Designing a minibinder against RecR

The target is RecR, a bacterial protein involved in recombinational DNA repair.

Target sequence: MNDLNTLTELFTQFPGIGPRQARRFVFFLLRQNEGYRTTFIRAIQNTAAHVKQCSHCLRYAQLHIKTSLCDLCADSSRVDEVLMLVEKDTDVEQMEKSGAYTGRYFVLGGTVSVTGKKSYMREKELAVFLKKYGFGLTEIILALSATPDGEYTTDYLSAKFKEDSELTGATVTVLGRGLSTGSELEYADAATLKQALKNRV

The starting design is a 76-residue minibinder: SDLYEALNLDLESEIILRFRVRNFINVKRRLAAQGPPDAAEQFEKIYDKAIEVVREELPPISEEGFEAIREYVYSN

Modelled complex:
Amino acid sequence: MNDLNTLTELFTQFPGIGPRQARRFVFFLLRQNEGYRTTFIRAIQNTAAHVKQCSHCLRYAQLHIKTSLCDLCADSSRVDEVLMLVEKDTDVEQMEKSGAYTGRYFVLGGTVSVTGKKSYMREKELAVFLKKYGFGLTEIILALSATPDGEYTTDYLSAKFKEDSELTGATVTVLGRGLSTGSELEYADAATLKQALKNRV
Amino acid sequence: SDLYEALNLDLESEIILRFRVRNFINVKRRLAAQGPPDAAEQFEKIYDKAIEVVREELPPISEEGFEAIREYVYSN
């Protein structure tokens, strides 16, 4: 009986989803009619076909028409000189929802672990981005989680940027400590994000 | 006319170039405002290095086109 287990395993790979909850998702799908399951499958396929990684900030988005850029990177009204580094796409969404930030983003896609286990941080892609745009930056905001991995990644990136001669015009700041220890940016409400930006050092 | 109209780039290349040109102008103005005696030399070093990255990133632009870009940046 491998189909039931295969689908369960796929859901278990979801962040925060264990085997028990994954199994519940599988049986939920089975209880739906064929039309629902067809819609679900088509939605997955269409999302993957139409939502692409922005060639500039690496967030997944519907790209600006006839370009490889997301709407934020194509938006000329944003502040070019300030770059916010975030761990994941949902951090960008929450920060944008807050209305607190008008600069540019780069999505790291992961962190560097305190245990030395390497995560999926897009360090090579970040280096390429900074080679192109770093000379124009006045500030780099490190907006990572208040978790051990987030704090380690913050220290790691701060040290790396200190050594980079193309970034000598940029101040490196860390989003304010108003975020709860162990919290993720995407769960902070707008008032908390506004205060964290205001208190960044 | 508009620099970008004369260059006749595709949409993405124009968006990228506009962003890069804004960065050049902002850095030039920031150095001038800070007032170091060698602000112009500092900007020239930054520009000469960074414009080569633009040359590598975008579809071929003629040398006349790069001269027009330089003139636009230095005049703003």
């Amino acid at each position: 009986m491998n189909d039931l287990n295969t689908l369960t395993e796929l859901f278990t790979q979801f962040p925060g989803i264990g085997p028990r909850q994954a199994r519940r998702f599988v049986f939920f799908l089975l209880r739906q009619n064929e039309g629902y399951r067809t819609t679900f499958i088509r939605a997955i396929q269409n999302t993957a076909a139409h939502v692409k990684q922005c060639s500039h900030c690496l967030r997944y988005a519907q790209l600006h028409i006839k370009t490889s850029l997301c709407d934020l990177c194509a938006d000329s009204s944003r502040v070019d000189e300030v770059l916010m580094l975030v761990e994941k796409d949902t951090d960008v969404e929450q920060m944008e929802k807050s209305g607190a930030y008008t600069g540019r983003y780069f999505v790291l896609g992961g962190t560097v672990s305190v245990t030395g286990k390497k995560s999926y941080m897009r360090e090579k892609e970040l280096a390429v981005f900074l080679k192109k745009y770093g000379f124009g930056l006045t500030e780099i905001i490190l907006a990572l989680s208040a978790t051990p991995d987030g704090e380690y990644t913050t220290d790691y990136l701060s040290a790396k940027f200190k050594e980079d001669s193309e970034l000598t015009g940029a101040t490196v700041t860390v989003l304010g400590r108003g975020l709860s220890t162990g919290s993720e940016l995407e769960y902070a409400d707008a008032a908390t994000l506004k205060q964290a930006l205001k208190n960044r050092v | 006319s508009d620099l970008y109209e004369a260059l006749n780039l595709d949409l993405e290349s124009e968006i990228i170039l506009r962003f890069r040109v804004r960065n050049f102008i902002n850095v030039k103005r920031r150095l001038a405002a800070q007032g170091p005696p060698d602000a112009a030399e500092q900007f020239e070093k930054i520009y000469d290095k960074a414009i080569e990255v633009v040359r590598e990133e975008l579809p071929p632009i003629s040398e006349e086109g790069f001269e027009a870009i330089r003139e636009y940046v230095y005049s703003n």

The site on RecR takes in a loop bearing Thr67, Ser68 and Leu69, the acidic pair Asp80 and Glu81, and a helical stretch containing Lys132, Tyr133 and Phe135. The binder meets it with its second and third helices. All structures and changes in binding described here are computed, with none measured in an experiment. Each variant is made from the running best, which at first is the starting design.

1. Does Glu12→Ala leave the target bound more firmly than the running best does? No, far less firmly, according to the prediction. Glu12, in the binder's second helix, lies against target Thr67, Ser68 and Leu69 and hydrogen-bonds to both the backbone and side chain of Ser68. Alanine's methyl group can make neither bond, which may be why the variant has no reliable modelled placement.

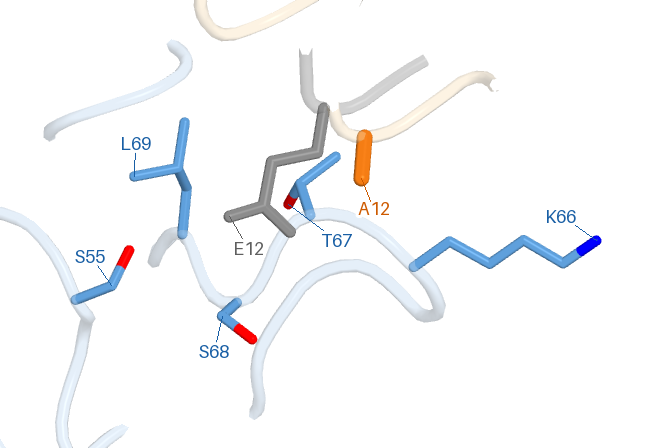
Glu12→Ala, with the old side chain in gray, the new one in orange, and target residues including Thr67, Ser68 and Leu69 in blue. These views use one predicted model apiece and draw its polar contacts as dashes; the text counts only contacts that most of the models share.

2. Where does the Glu12→Arg variant stand relative to the running best? Far behind in predicted binding, with its position on RecR uncertain. Arginine is long and polar, but it reverses the charge and donates hydrogen bonds where glutamate accepts them. Taken with the alanine result, this suggests that the target's Ser68 loop needs an acceptor.

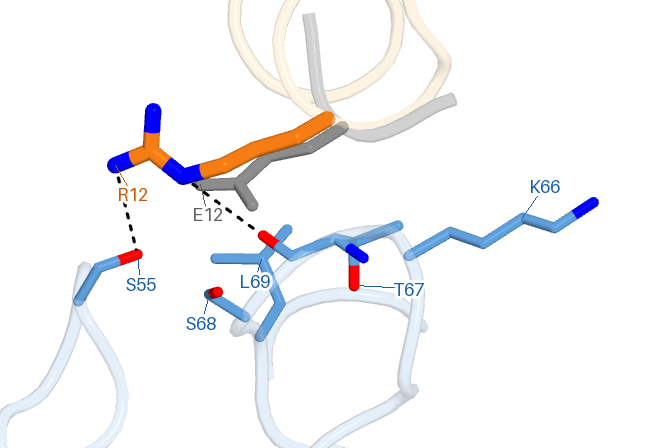
Glu12→Arg beside target Lys66, Thr67, Ser68 and Leu69.

3. What is the binding consequence of Ile15→Ala/Arg20→Lys/Arg22→Met? Predicted binding is greatly reduced, and no dependable complex emerges. In the running best's second helix, Ile15 touches target Leu69 and Ala74, Arg20 rests against target Lys132 and Tyr133, and Arg22 forms a salt bridge with target Asp80. The variant gives up both hydrophobic bulk and a charge, but the blame cannot be assigned to any one substitution.

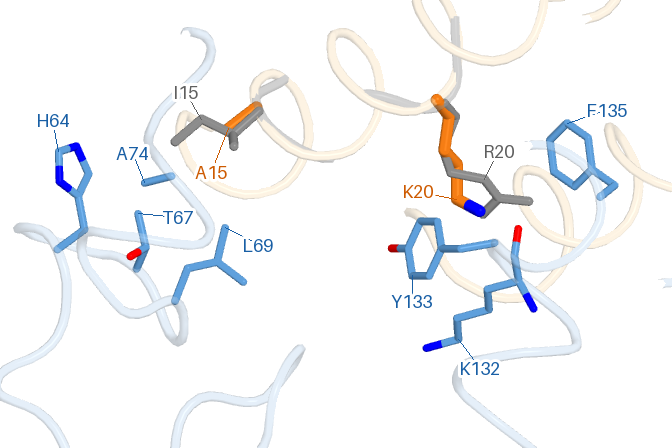
Ile15→Ala/Arg20→Lys laid onto the earlier design's pose, near target Leu69, Ala74, Lys132 and Tyr133.

4. What does Phe19→Glu do to complex formation? It is predicted to be strongly disfavoured. Phe19, in the binder's second helix, sits among target His56, Asp80 and Tyr133. Glutamate would replace that ring with a negative charge beside Asp80, so repulsion is a plausible cause, although the modelled arrangement is too uncertain to show it.

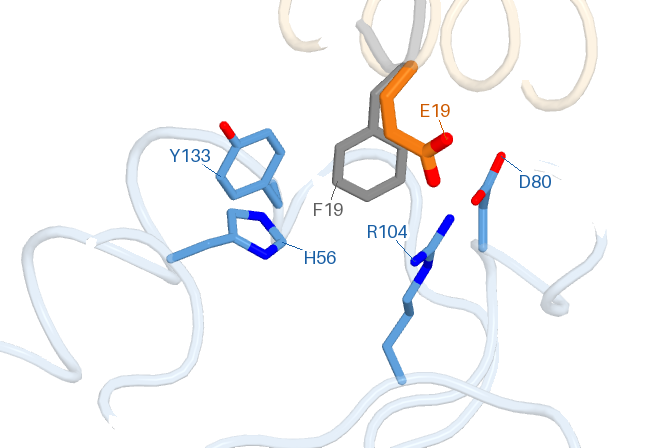
Phe19→Glu laid onto the earlier design's pose, among target His56, Asp80, Arg104 and Tyr133.

5. How does Glu12→Asp/Asn23→Asp/Ile46→Met affect affinity for the target? Computed affinity decreases sharply, and the binder finds no convincing placement. Aspartate keeps the charge of binder Glu12 but may be too short to reach target Ser68. Binder Asn23, in the second helix, and Ile46, in the third, both touch target Phe135, whose ring offers little to a new negative charge. These effects cannot be separated here.

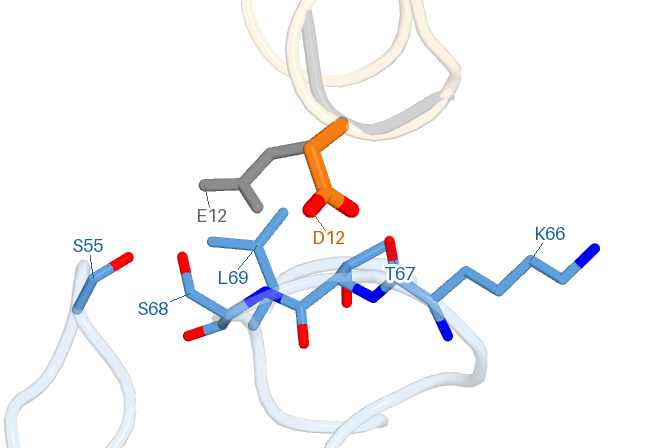
Glu12→Asp laid onto the earlier design's pose, beside target Thr67, Ser68 and Leu69.

6. Is the target held more firmly after Ile15→Met/Phe19→Val/Asn23→Tyr? No, it is expected to be held much less firmly. These second-helix positions face target Leu69, Tyr133 and Phe135, respectively. A more flexible side chain, a smaller one and a bulkier one together may spoil the fit, but without a trustworthy structure none can be singled out. The starting design remains the running best.

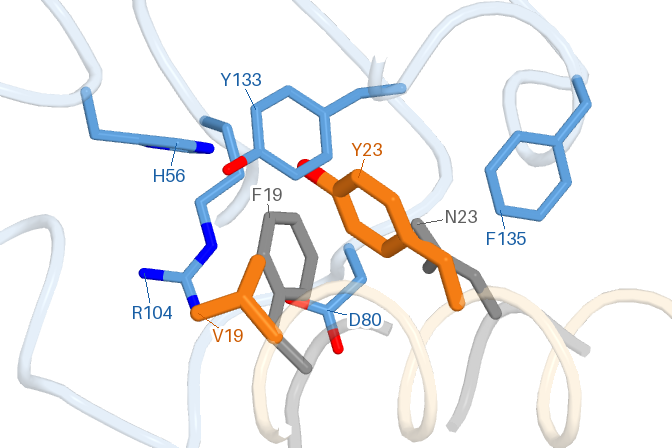
Phe19→Val/Asn23→Tyr with target His56, Asp80, Tyr133 and Phe135.

7. Where does Ala50→Lys place the binder relative to the running best? Ahead, in predicted binding. Ala50, in the binder's third helix, touches only target Phe135. Lysine keeps that contact and adds a hydrogen bond to the backbone of target Lys131 and a salt bridge with target Glu166. Its reach and charged tip probably account for the gain, and the substitution is carried forward.

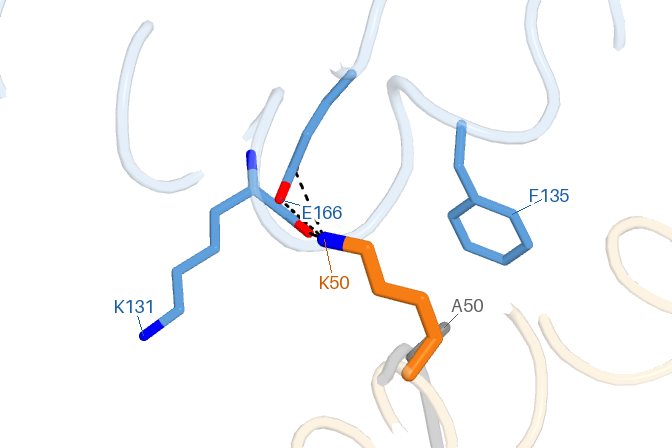
Ala50→Lys with target Lys131, Phe135 and Glu166.

8. What does Arg20→Lys mean for binding? Modelled binding is greatly reduced. Binder Arg20 lies along target Lys132 and Tyr133, while lysine still touches Tyr133 and hydrogen-bonds to the Lys132 backbone. Elsewhere, binder Asn23 gains contact with target Gly136, but binder Asn26 loses its hydrogen bond to target Glu81 and binder Ile46 leaves target Phe135. Positive charge alone seems insufficient here, though the contacts do not fully explain so large a drop.

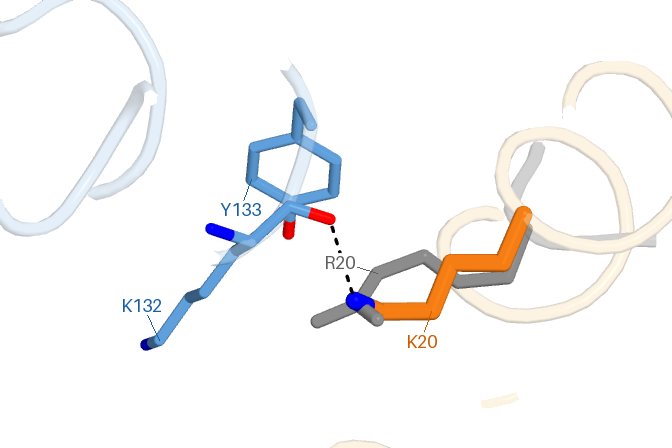
Arg20→Lys beside target Lys132 and Tyr133.

9. How does complex formation respond to Arg22→Leu? It is predicted to be heavily disfavoured, with no well-defined bound arrangement. Binder Arg22 pairs with target Asp80 while sitting close to the like charge of target Arg104. Leucine removes the attraction along with the possible repulsion, and the result suggests that the salt bridge matters more.

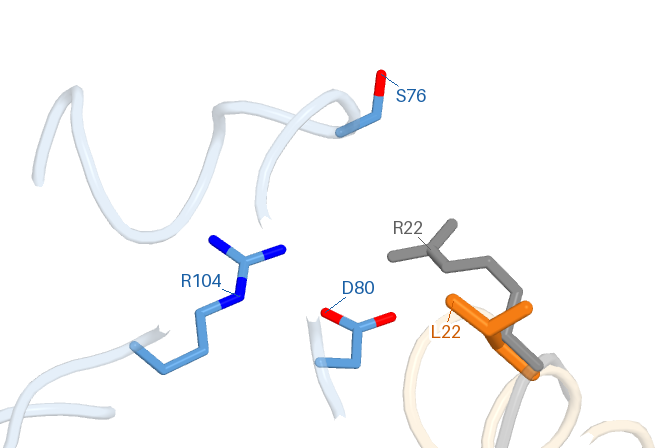
Arg22→Leu with target Ser76, Asp80 and Arg104.

10. What is the effect of Phe24→Leu on affinity? Predicted affinity falls steeply, and the binder can no longer be placed with confidence. Phe24, in the binder's second helix, meets the ring of target Phe135. Leucine is also hydrophobic but is smaller and lacks a flat face, so aromatic shape may be important, either for this contact or for supporting the binder's own helices.

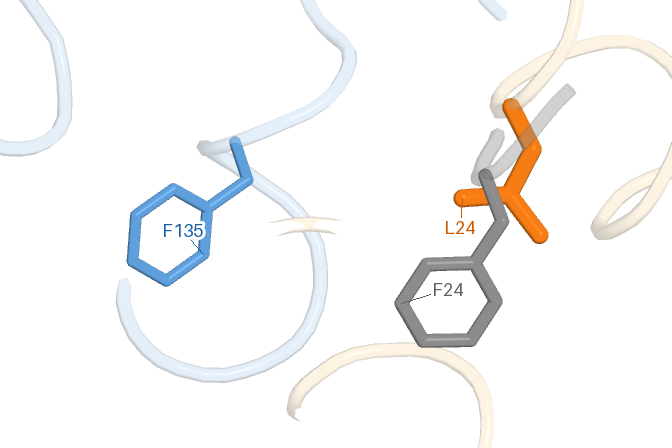
Phe24→Leu next to target Phe135.

11. Does Arg20→Tyr give a firmer hold on the target than the running best has? Yes, a far firmer one in the prediction. Arginine touches target Lys132 and Tyr133, whereas tyrosine settles against Tyr133 and Phe135. Binder Asn23 gains target Gly136 and binder Ile46 loses target Phe135, but both shifts also occur with lysine at position 20. The likelier source of the gain is therefore the new ring meeting the target's aromatic pair. Tyr20 joins Lys50 in the running best.

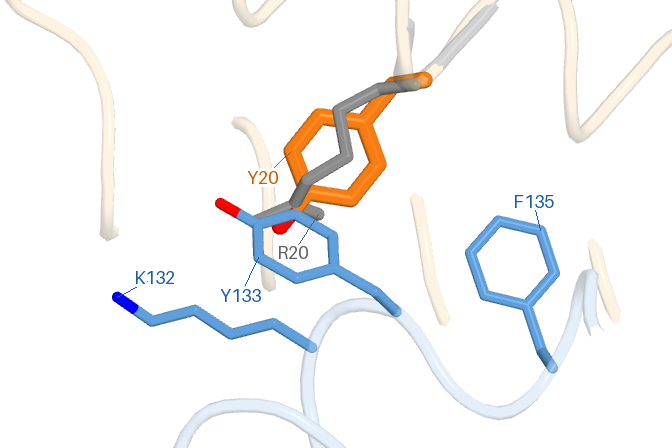
Arg20→Tyr with target Lys132, Tyr133 and Phe135.

12. How does the Lys50→Pro variant rank against the running best? It falls behind in computed binding. Proline still touches target Phe135, and binder Ile46 returns to that ring, but the bonds to target Lys131 and Glu166 disappear. So does a hydrogen bond between binder Glu57 and target Tyr133. These polar losses probably explain the decline, and proline may also strain the helix. Lys50 stays in the running best.

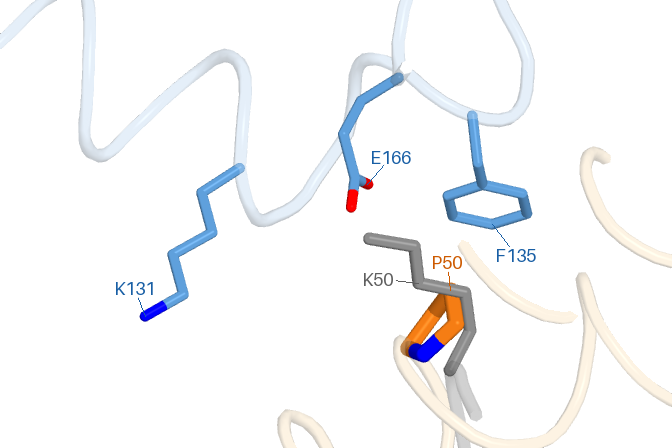
Lys50→Pro with target Lys131, Phe135 and Glu166.

13. What follows for binding from Asn23→Leu? Predicted binding is reduced. Binder Asn23 touches target Phe135 and Gly136, and leucine extends this to Asp80, Glu81 and Tyr133. Binder Ile16 and Phe43 also gain contacts, while binder Arg22 draws away from target Ser76 and Arg104, and binder Asn26 fits less closely against Glu81. Covering acidic groups with a nonpolar side chain may cost more than the wider contact returns in this setting. The running best is unchanged.

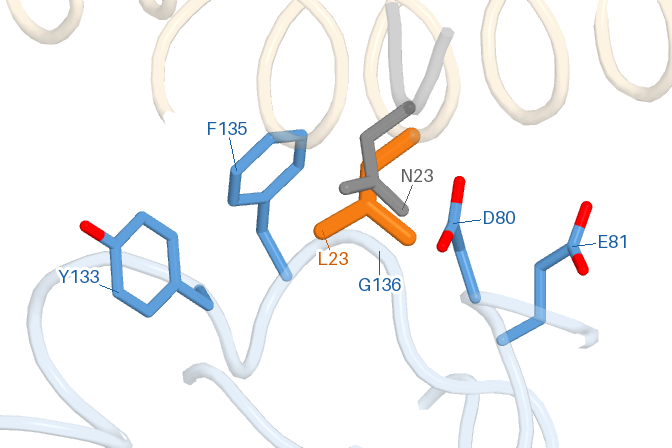
Asn23→Leu among target Asp80, Glu81, Tyr133, Phe135 and Gly136.

14. What outcome does Glu57→Leu have for complex formation? It is predicted to be disfavoured. Glu57, in the binder's third helix, forms a salt bridge with target Lys132 and a hydrogen bond with target Tyr133, whereas leucine merely rests against Tyr133. Binder Tyr20 gains a hydrogen bond to the Lys132 backbone, and binder Asn23 loses target Gly136. The new contacts apparently fail to replace the carboxylate's interactions, and Glu57 is kept.

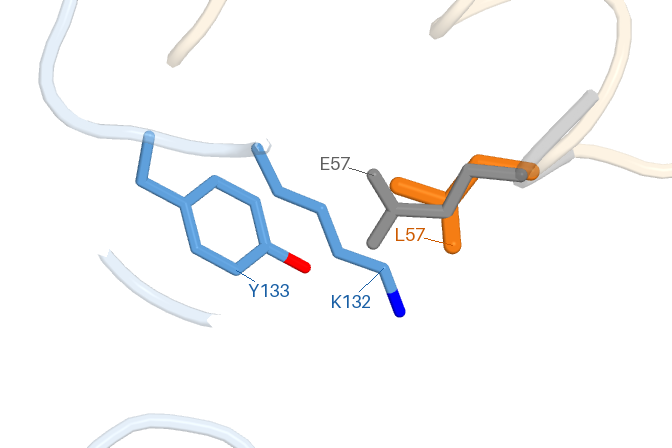
Glu57→Leu beside target Lys132 and Tyr133.

15. How does affinity change with Phe19→Arg/Asn23→Leu/Lys50→Pro? Computed affinity increases, and all three substitutions are kept. Binder Arg19 gives up phenylalanine's contact with target His56, retains Tyr133 and forms a salt bridge with Asp80, despite lying against the positive Arg104. Binder Leu23 again spreads across target Asp80, Glu81 and the aromatic pair, and binder Pro50 and Ile46 touch Phe135. Binder Ile16 picks up His56, while binder Glu57 loses its hydrogen bond to Tyr133. Leu23 and Pro50 each lower predicted binding alone, so Arg19 may outweigh them or change how they fit, but no variant tests it by itself.

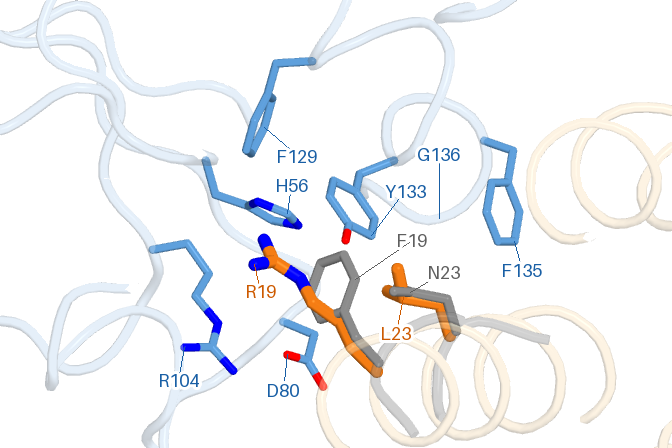
Phe19→Arg/Asn23→Leu with target His56, Asp80, Arg104, Tyr133 and Phe135.

The best design overall carries Phe19→Arg/Arg20→Tyr/Asn23→Leu/Ala50→Pro relative to the start and is predicted to bind far better: SDLYEALNLDLESEIILRRYVRLFINVKRRLAAQGPPDAAEQFEKIYDKPIEVVREELPPISEEGFEAIREYVYSN

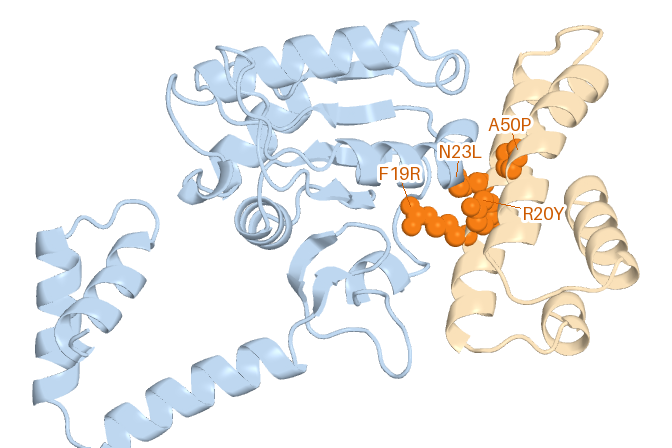
The whole final complex, with the target in pale blue, the binder in pale orange and the side chains that differ from the start as orange spheres.

The predictions favour a binder whose second helix matches each part of the site. At binder position 12 they favour glutamate, which hydrogen-bonds to target Ser68. Opposite target Asp80 they favour arginine at position 22 and, at least alongside Leu23 and Pro50, at position 19. Against target Tyr133 and Phe135 they favour aromatic rings, with tyrosine at binder position 20 and phenylalanine at 24. On the third helix, glutamate at 57 suits target Lys132. Lysine at 50, which reaches target Glu166, helps as a single substitution, although the best design does without it.

The predictions argue against alanine or arginine at binder position 12, a negative charge at 19, lysine at 20, and leucine at 22, 24 or 57. They also disfavour introducing Leu23 or Pro50 alone, and support them only as part of the combination with Arg19.